Student: The target is a PIN domain-containing protein from Acidobacteriota: MKYLVDTVVWLWSLDSVERLGTEGREILENGREEIYLSAASCWELSIKMRLGKLNFPGPPAHYVPKFMAKQGLRPLPVTHSHAAKVYDLPAHHRDPFDRLLIAQSVLEELVILTSDRVFEKYPVQLVWCG

The starting binder is a nanobody, numbered sequentially along its chain: QVQLQESGGGLVQAGGSLRLSCAASGRTFRISITGWFRQAPGKEREFVAAVYTAFGIPYNADSVKGRFTISRDNAKNTVSLQMNSLKPEDTAVYYCAAKESLLNENDEFDYWGQGTQVTVSS

Modelled complex:
Amino acid sequence: MKYLVDTVVWLWSLDSVERLGTEGREILENGREEIYLSAASCWELSIKMRLGKLNFPGPPAHYVPKFMAKQGLRPLPVTHSHAAKVYDLPAHHRDPFDRLLIAQSVLEELVILTSDRVFEKYPVQLVWCG
Amino acid sequence: QVQLQESGGGLVQAGGSLRLSCAASGRTFRISITGWFRQAPGKEREFVAAVYTAFGIPYNADSVKGRFTISRDNAKNTVSLQMNSLKPEDTAVYYCAAKESLLNENDEFDYWGQGTQVTVSS
């Protein structure tokens, strides 16, 4: 299976692993699964670091590639097709980062690792990680 | 609580090397970042280096980049600072510090050691 980790689950995997449910934790820690990290989640993390809501000594560019290498995460760039697909989504969210992850999941046929039940309202496969 | 104890300070000639160690005890399982700060007489305390403990990812201040190396020994719950090519301006009290959570509104470190003196003679 190919997975897409949402931003909150990714942040929990870095700081608060105990919040992850058994299935999500096993998928993230397995090392054999194809798990993608969206550039949208990297952007959101960068915002949190700038706002002081995620506190590393040093910038996101120093840490993100190293997190991905250690966690075995594959890069998922945001394409024009991904961005345009957001238009087709029902209006269940206001969060533009989450809407973009959903669009990518639909187009790239990825299973979302999420702790947000609102994702169930979209035409995506998910694993509950909360 | 977490308690931090520094060791390895001393007097060294310019160009020499020292290795500082920081031993952590107590409820250490929640420590996300361990690092080093230093304070020279009459100056503000400044960041030197830190390591993200889960993955051992180091980060150095520009002033020590290429000369100092921070590393963590998971088995011994210690963090070390290898200081090479020391200069008189590196003279300071060096403090070990630790931070529990990355996801809080405060960028300050939660626990501090007592400090160890490093003196670099010219």

Where do they meet?

Tutor: The binder's CDR2 covers target L14, the F56–P59 loop and helical residues from H62 to Q71. CDR3 lies along target D15 and N55, and CDR1 also reaches D15. All structures and binding outcomes here are computed predictions, not measurements.

Student: Binder Y59 rests on target P57, G58, P59 and H62, while binder N106 makes a backbone hydrogen bond to target N55. Explain what Y59L with N106V does to binding.

Tutor: The pair greatly impairs predicted binding. No reliable pose emerges. Losing the broad aromatic contact may matter, but either substitution could be responsible.

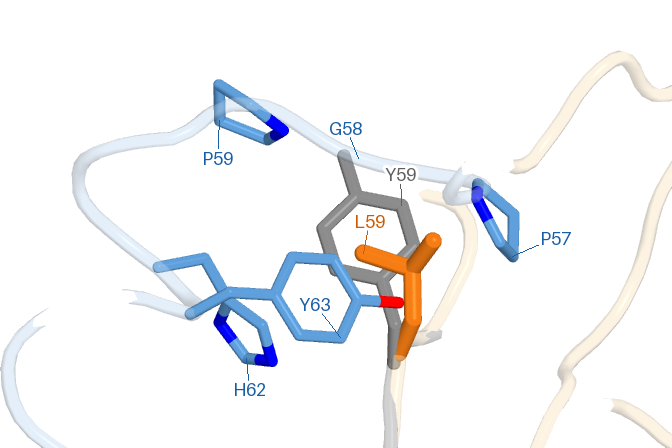
Y59L overlaid on the earlier pose, with the old side chain gray, the new one orange, and target P57, G58, P59, H62 and Y63 blue. Dashes in these pictures mark polar contacts in a single prediction; the description keeps to bonds found in a majority of the models.

Student: Binder L103 touches target D15 and L54. After L103M, does binding go down?

Tutor: No, it is predicted to go up, and this design becomes the incumbent, the best so far and the base for further substitutions. M103 keeps target D15 and trades L54 for L11. Its flexible, unbranched chain may fit better there.

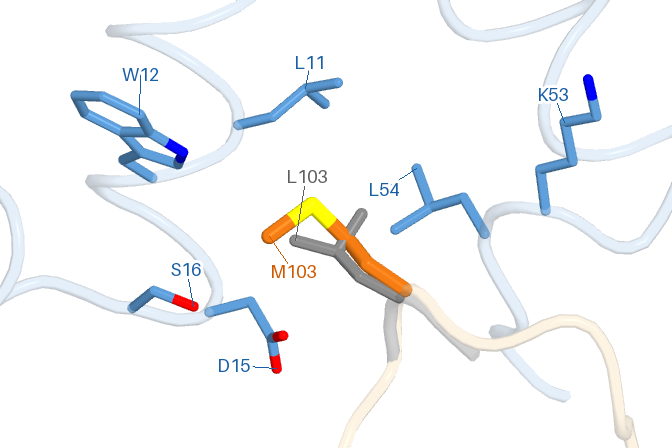
L103M among target L11, W12, D15 and L54.

Student: Binder L102 contacts target D15 and F56, and its backbone hydrogen-bonds to D15 and N55. Binder D107 grazes target N55. How's binding affected by L102R with D107S?

Tutor: Very negatively, in the prediction. The binder finds no convincing placement. Arginine may be too long and polar beside target F56, though its effect isn't isolated.

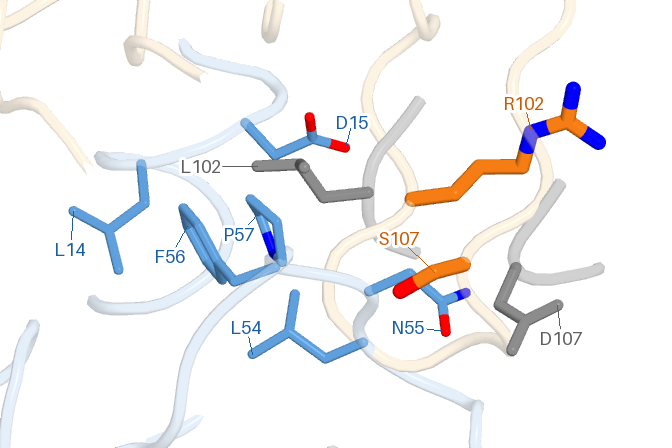
L102R and D107S overlaid on the earlier pose, near target D15, N55 and F56.

Student: Binder S32 hydrogen-bonds to target D15. Explain what S32F does.

Tutor: It severely weakens modelled binding, leaving no dependable pose. Phenylalanine lacks the hydroxyl for that bond and probably crowds the carboxylate.

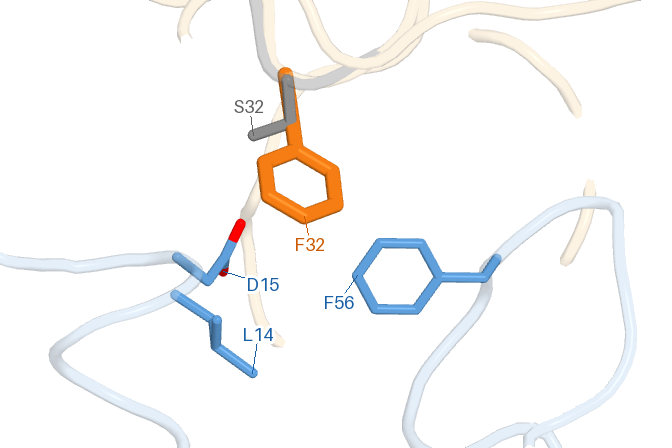
S32F overlaid on the earlier pose, beside target L14, D15 and F56.

Student: Binder P58 makes a backbone hydrogen bond to target H62. Does binding fall after P58V?

Tutor: Yes, predicted binding falls steeply, and the pose becomes uncertain. Valine still has a backbone carbonyl, so that contact doesn't explain it. Proline's rigidity may hold CDR2 in shape.

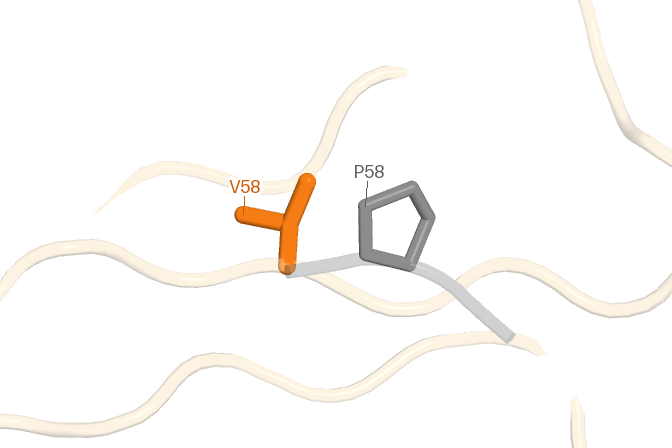
P58V, with no target residue close enough to draw.

Student: Binder E100 only brushes target D15. How's binding affected by E100N?

Tutor: Negatively, by a large computed margin, with no trustworthy pose. Such a faint contact can't account for that; perhaps the glutamate supports the conformation of CDR3.

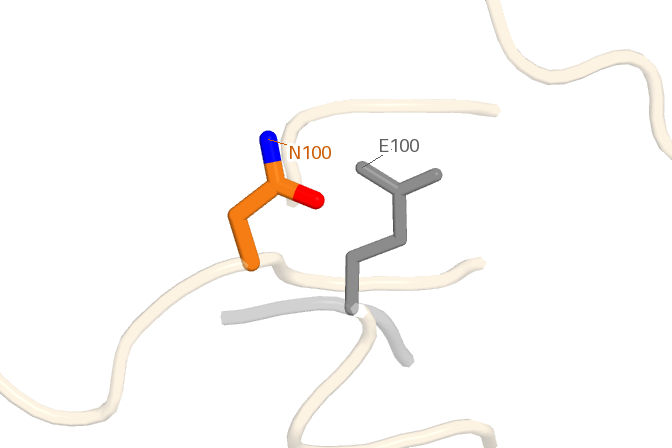
E100N, with no target residue near enough to show.

Student: Binder N104 has a backbone hydrogen bond to target N55. Explain the effect of N104R.

Tutor: It is expected to impair binding greatly. The pose shifts and the bond disappears. R104 merely skims target K53, although binder M103 gains target L54. The long, positive side chain may be unable to sit where compact asparagine does.

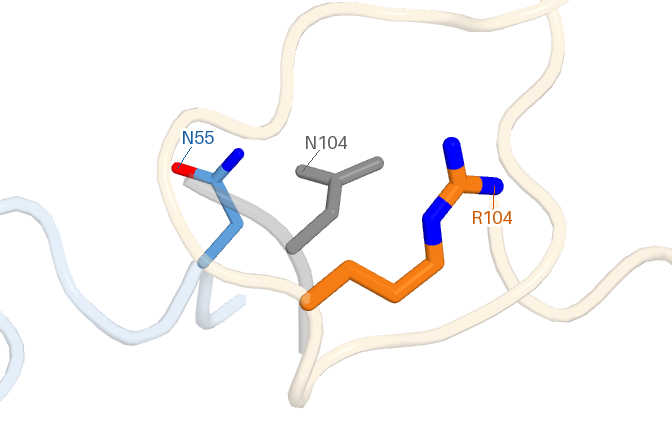
N104R beside target N55.

Student: Binder F55 nestles against target L14, F67, K70 and Q71. Is binding lower after F55S?

Tutor: Yes, far lower in the prediction, with no clear placement on the target. Serine is probably too small and polar to cover the hydrophobic surface around target F67.

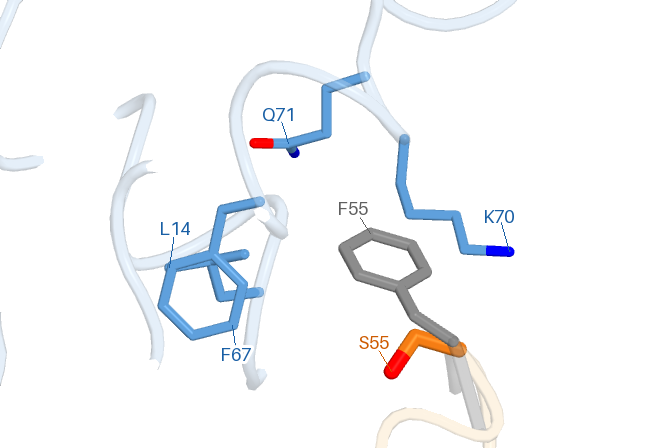
F55S overlaid on the earlier pose, with target L14, F67, K70 and Q71.

Student: Back to binder L102, which lies against target D15, N55 and F56. How's binding affected by L102Y alone?

Tutor: Predicted binding suffers badly, and no credible pose remains. Together with the arginine design, this suggests limited room, where larger side chains disrupt the backbone hydrogen bonds.

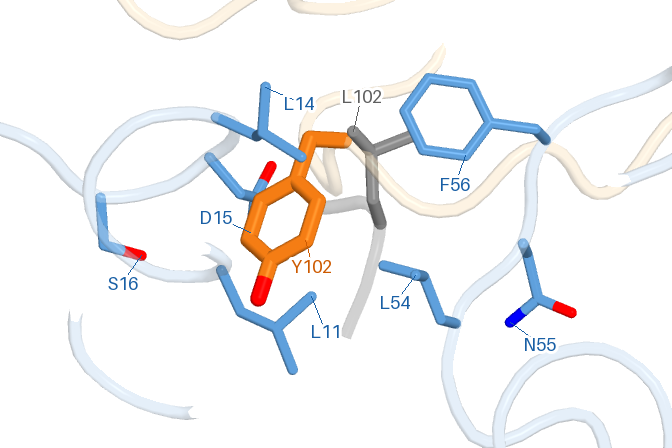
L102Y overlaid on the earlier pose, near target L14, D15, N55 and F56.

Student: Explain what Y59W does, given that the binder's tyrosine covers target P57 through P59 and H62.

Tutor: It leaves predicted binding about unchanged, so the incumbent keeps tyrosine. Tryptophan covers the same residues, and binder L102 gains a backbone hydrogen bond to target N55. Either aromatic face seems to suit this proline-rich stretch.

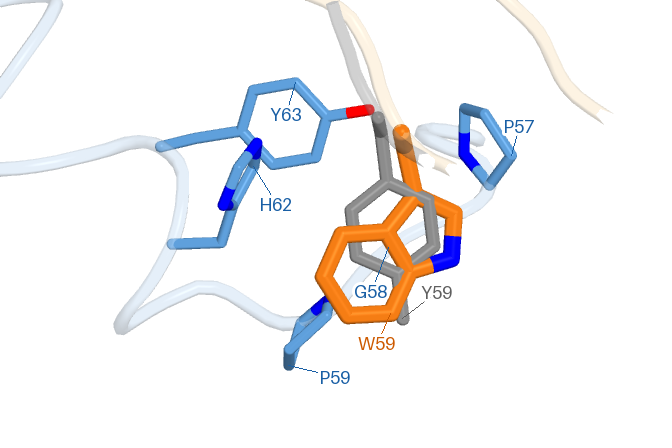
Y59W against target P57, G58, P59, H62 and Y63.

Student: Binder M103 touches target L11 and D15. Does binding drop with M103F?

Tutor: Yes, modelled binding drops sharply. Yet F103 keeps both contacts and adds target L54, while binder E105 gains target K53. The contacts don't explain the loss, though a rigid ring may fit less comfortably than methionine or leucine.

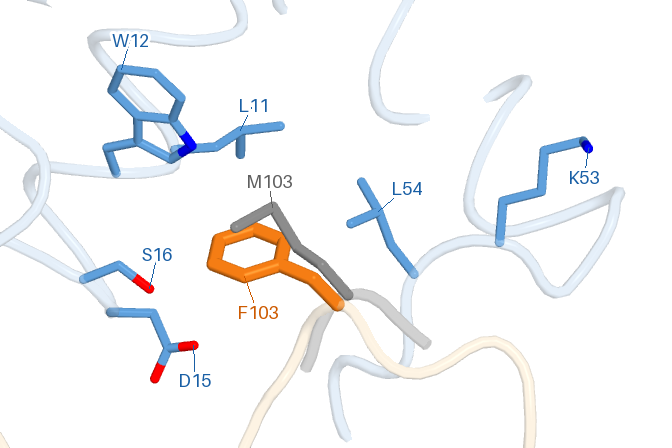
M103F among target L11, D15, K53 and L54.

Student: In the incumbent, binder N106 hardly reaches target N55. How's binding affected by N106L?

Tutor: Very negatively, as computed. L106 makes a backbone hydrogen bond to target N55 and binder M103 gains target L54, but M103 loses target D15 and binder F55 loses target L14. A hydrophobic residue here may unsettle CDR3, which could also apply to N106V earlier.

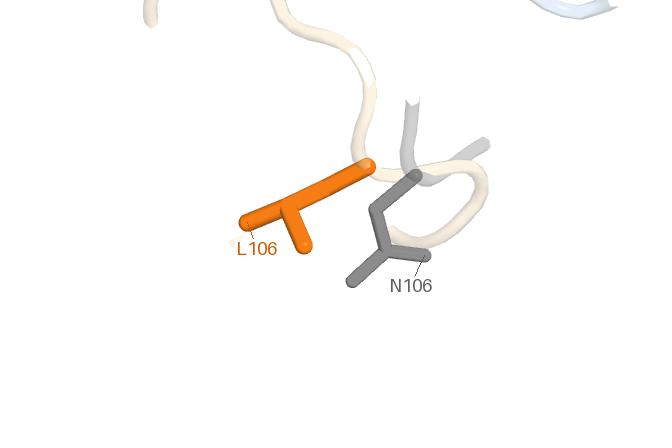
N106L, with no target residue within drawing range.

Student: Binder A54 has no steady contact, L102 meets target D15, N55 and F56, and binder E105 grazes target G52. Explain what A54R, L102I and E105P do together.

Tutor: They enhance predicted binding, and all three join M103 in the incumbent. R54 brushes target S13, L14 and V17, I102 preserves leucine's contacts, and P105 skims target G52 and N55. Binder F55 loses target L14. Arginine's reach, isoleucine's shape or proline's stiffness might help, but their contributions can't be separated.

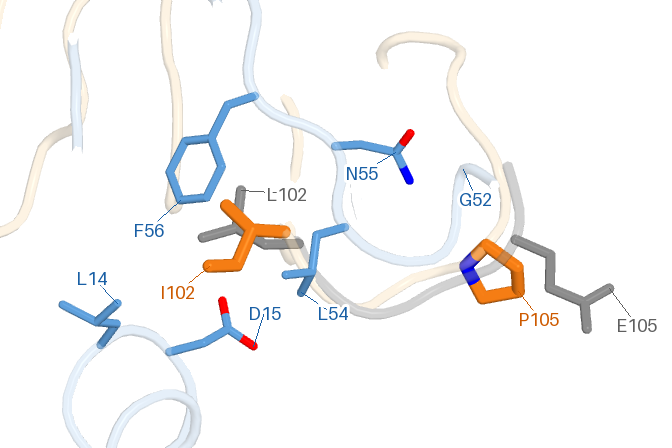
L102I and E105P near target D15, G52, N55 and F56.

Student: Binder Y52 hydrogen-bonds to the target's L14 backbone and touches its F56 and F67. Binder I57 rests on target Y63, K66 and F67. After Y52F with I57V, does binding go down?

Tutor: No, predicted binding rises, making this the incumbent. F52 gives up the hydrogen bond but adds target Y63, and V57 keeps isoleucine's partners. Binder R54 settles against target L14, though near the like-charged R25, and binder K99 hydrogen-bonds to the target's N55 backbone. Binder I33 loses target F56, and binder M103 loses target D15. Trimming both side chains may let CDR2 sit more snugly on the aromatic patch.

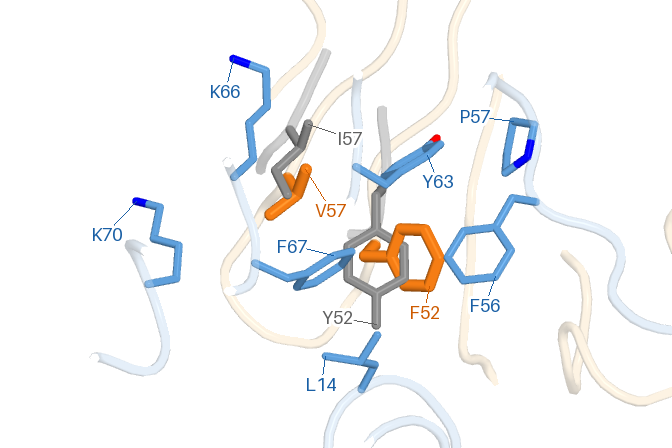
Y52F and I57V facing target L14, F56, Y63, K66 and F67.

Student: Binder F55 now contacts target F67, K70 and Q71, and binder I102 contacts target D15, N55 and F56. How's binding affected by F55D with I102L?

Tutor: It is predicted to be much weaker, so the incumbent stands. D55 retains only target F67, and L102 keeps its backbone bonds but loses packing against target N55. Binder V57 gains target K70, while binder R54 loses target L14. Since earlier incumbents tolerate leucine and F55S also fares badly, losing the ring is the likelier cause.

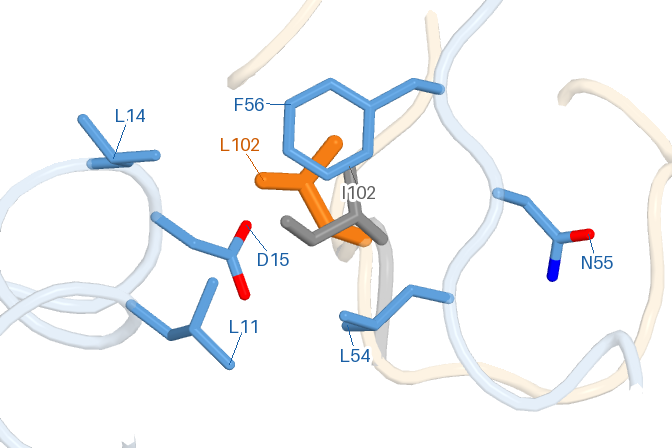
I102L beside target D15, N55 and F56.

Student: Which design is best overall?

Tutor: The one carrying Y52F, A54R, I57V, L102I, L103M and E105P: QVQLQESGGGLVQAGGSLRLSCAASGRTFRISITGWFRQAPGKEREFVAAVFTRFGVPYNADSVKGRFTISRDNAKNTVSLQMNSLKPEDTAVYYCAAKESIMNPNDEFDYWGQGTQVTVSS

Its predicted binding is far better than the starting design's, with a confidently modelled interface. In that complex, binder R54 also hydrogen-bonds to the target's S13 backbone and forms a salt bridge with its E29, while binder M103 lies against target L11 and W12.

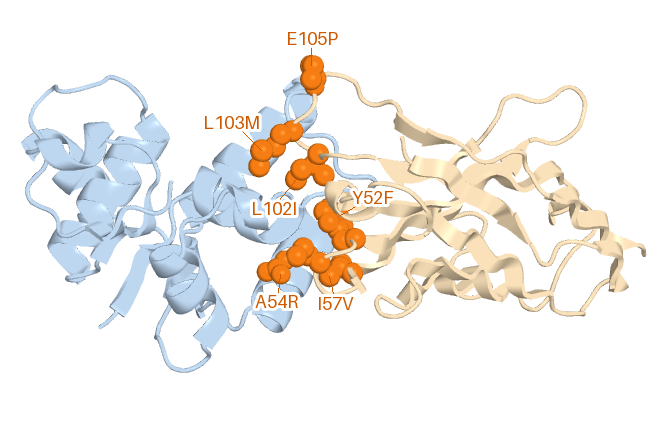
The whole final complex, with the target pale blue, the binder pale orange, and side chains that differ from the start as orange spheres.

Student: What does this target want from a binder?

Tutor: The predictions favor hydrophobic cover for target F56, Y63 and F67, supplied by binder F52, F55 and V57, and tyrosine or tryptophan at binder position 59 over the target's P57–P59 stretch. Around target D15 and N55, they favor a small hydrogen-bonding serine at binder position 32 and backbone bonds from positions 102 and 104, with isoleucine or leucine at 102, flexible methionine at 103 and asparagine at 104. Binder R54 and P105 are favored as a group with I102, and F52 and V57 as a pair.

In the binder, they disfavor aromatic bulk at 32, 102 or 103, small polar residues at 55, arginine at 104, and the replacements tried for P58, E100 and N106, whose side chains may shape the loops despite having little contact with the target.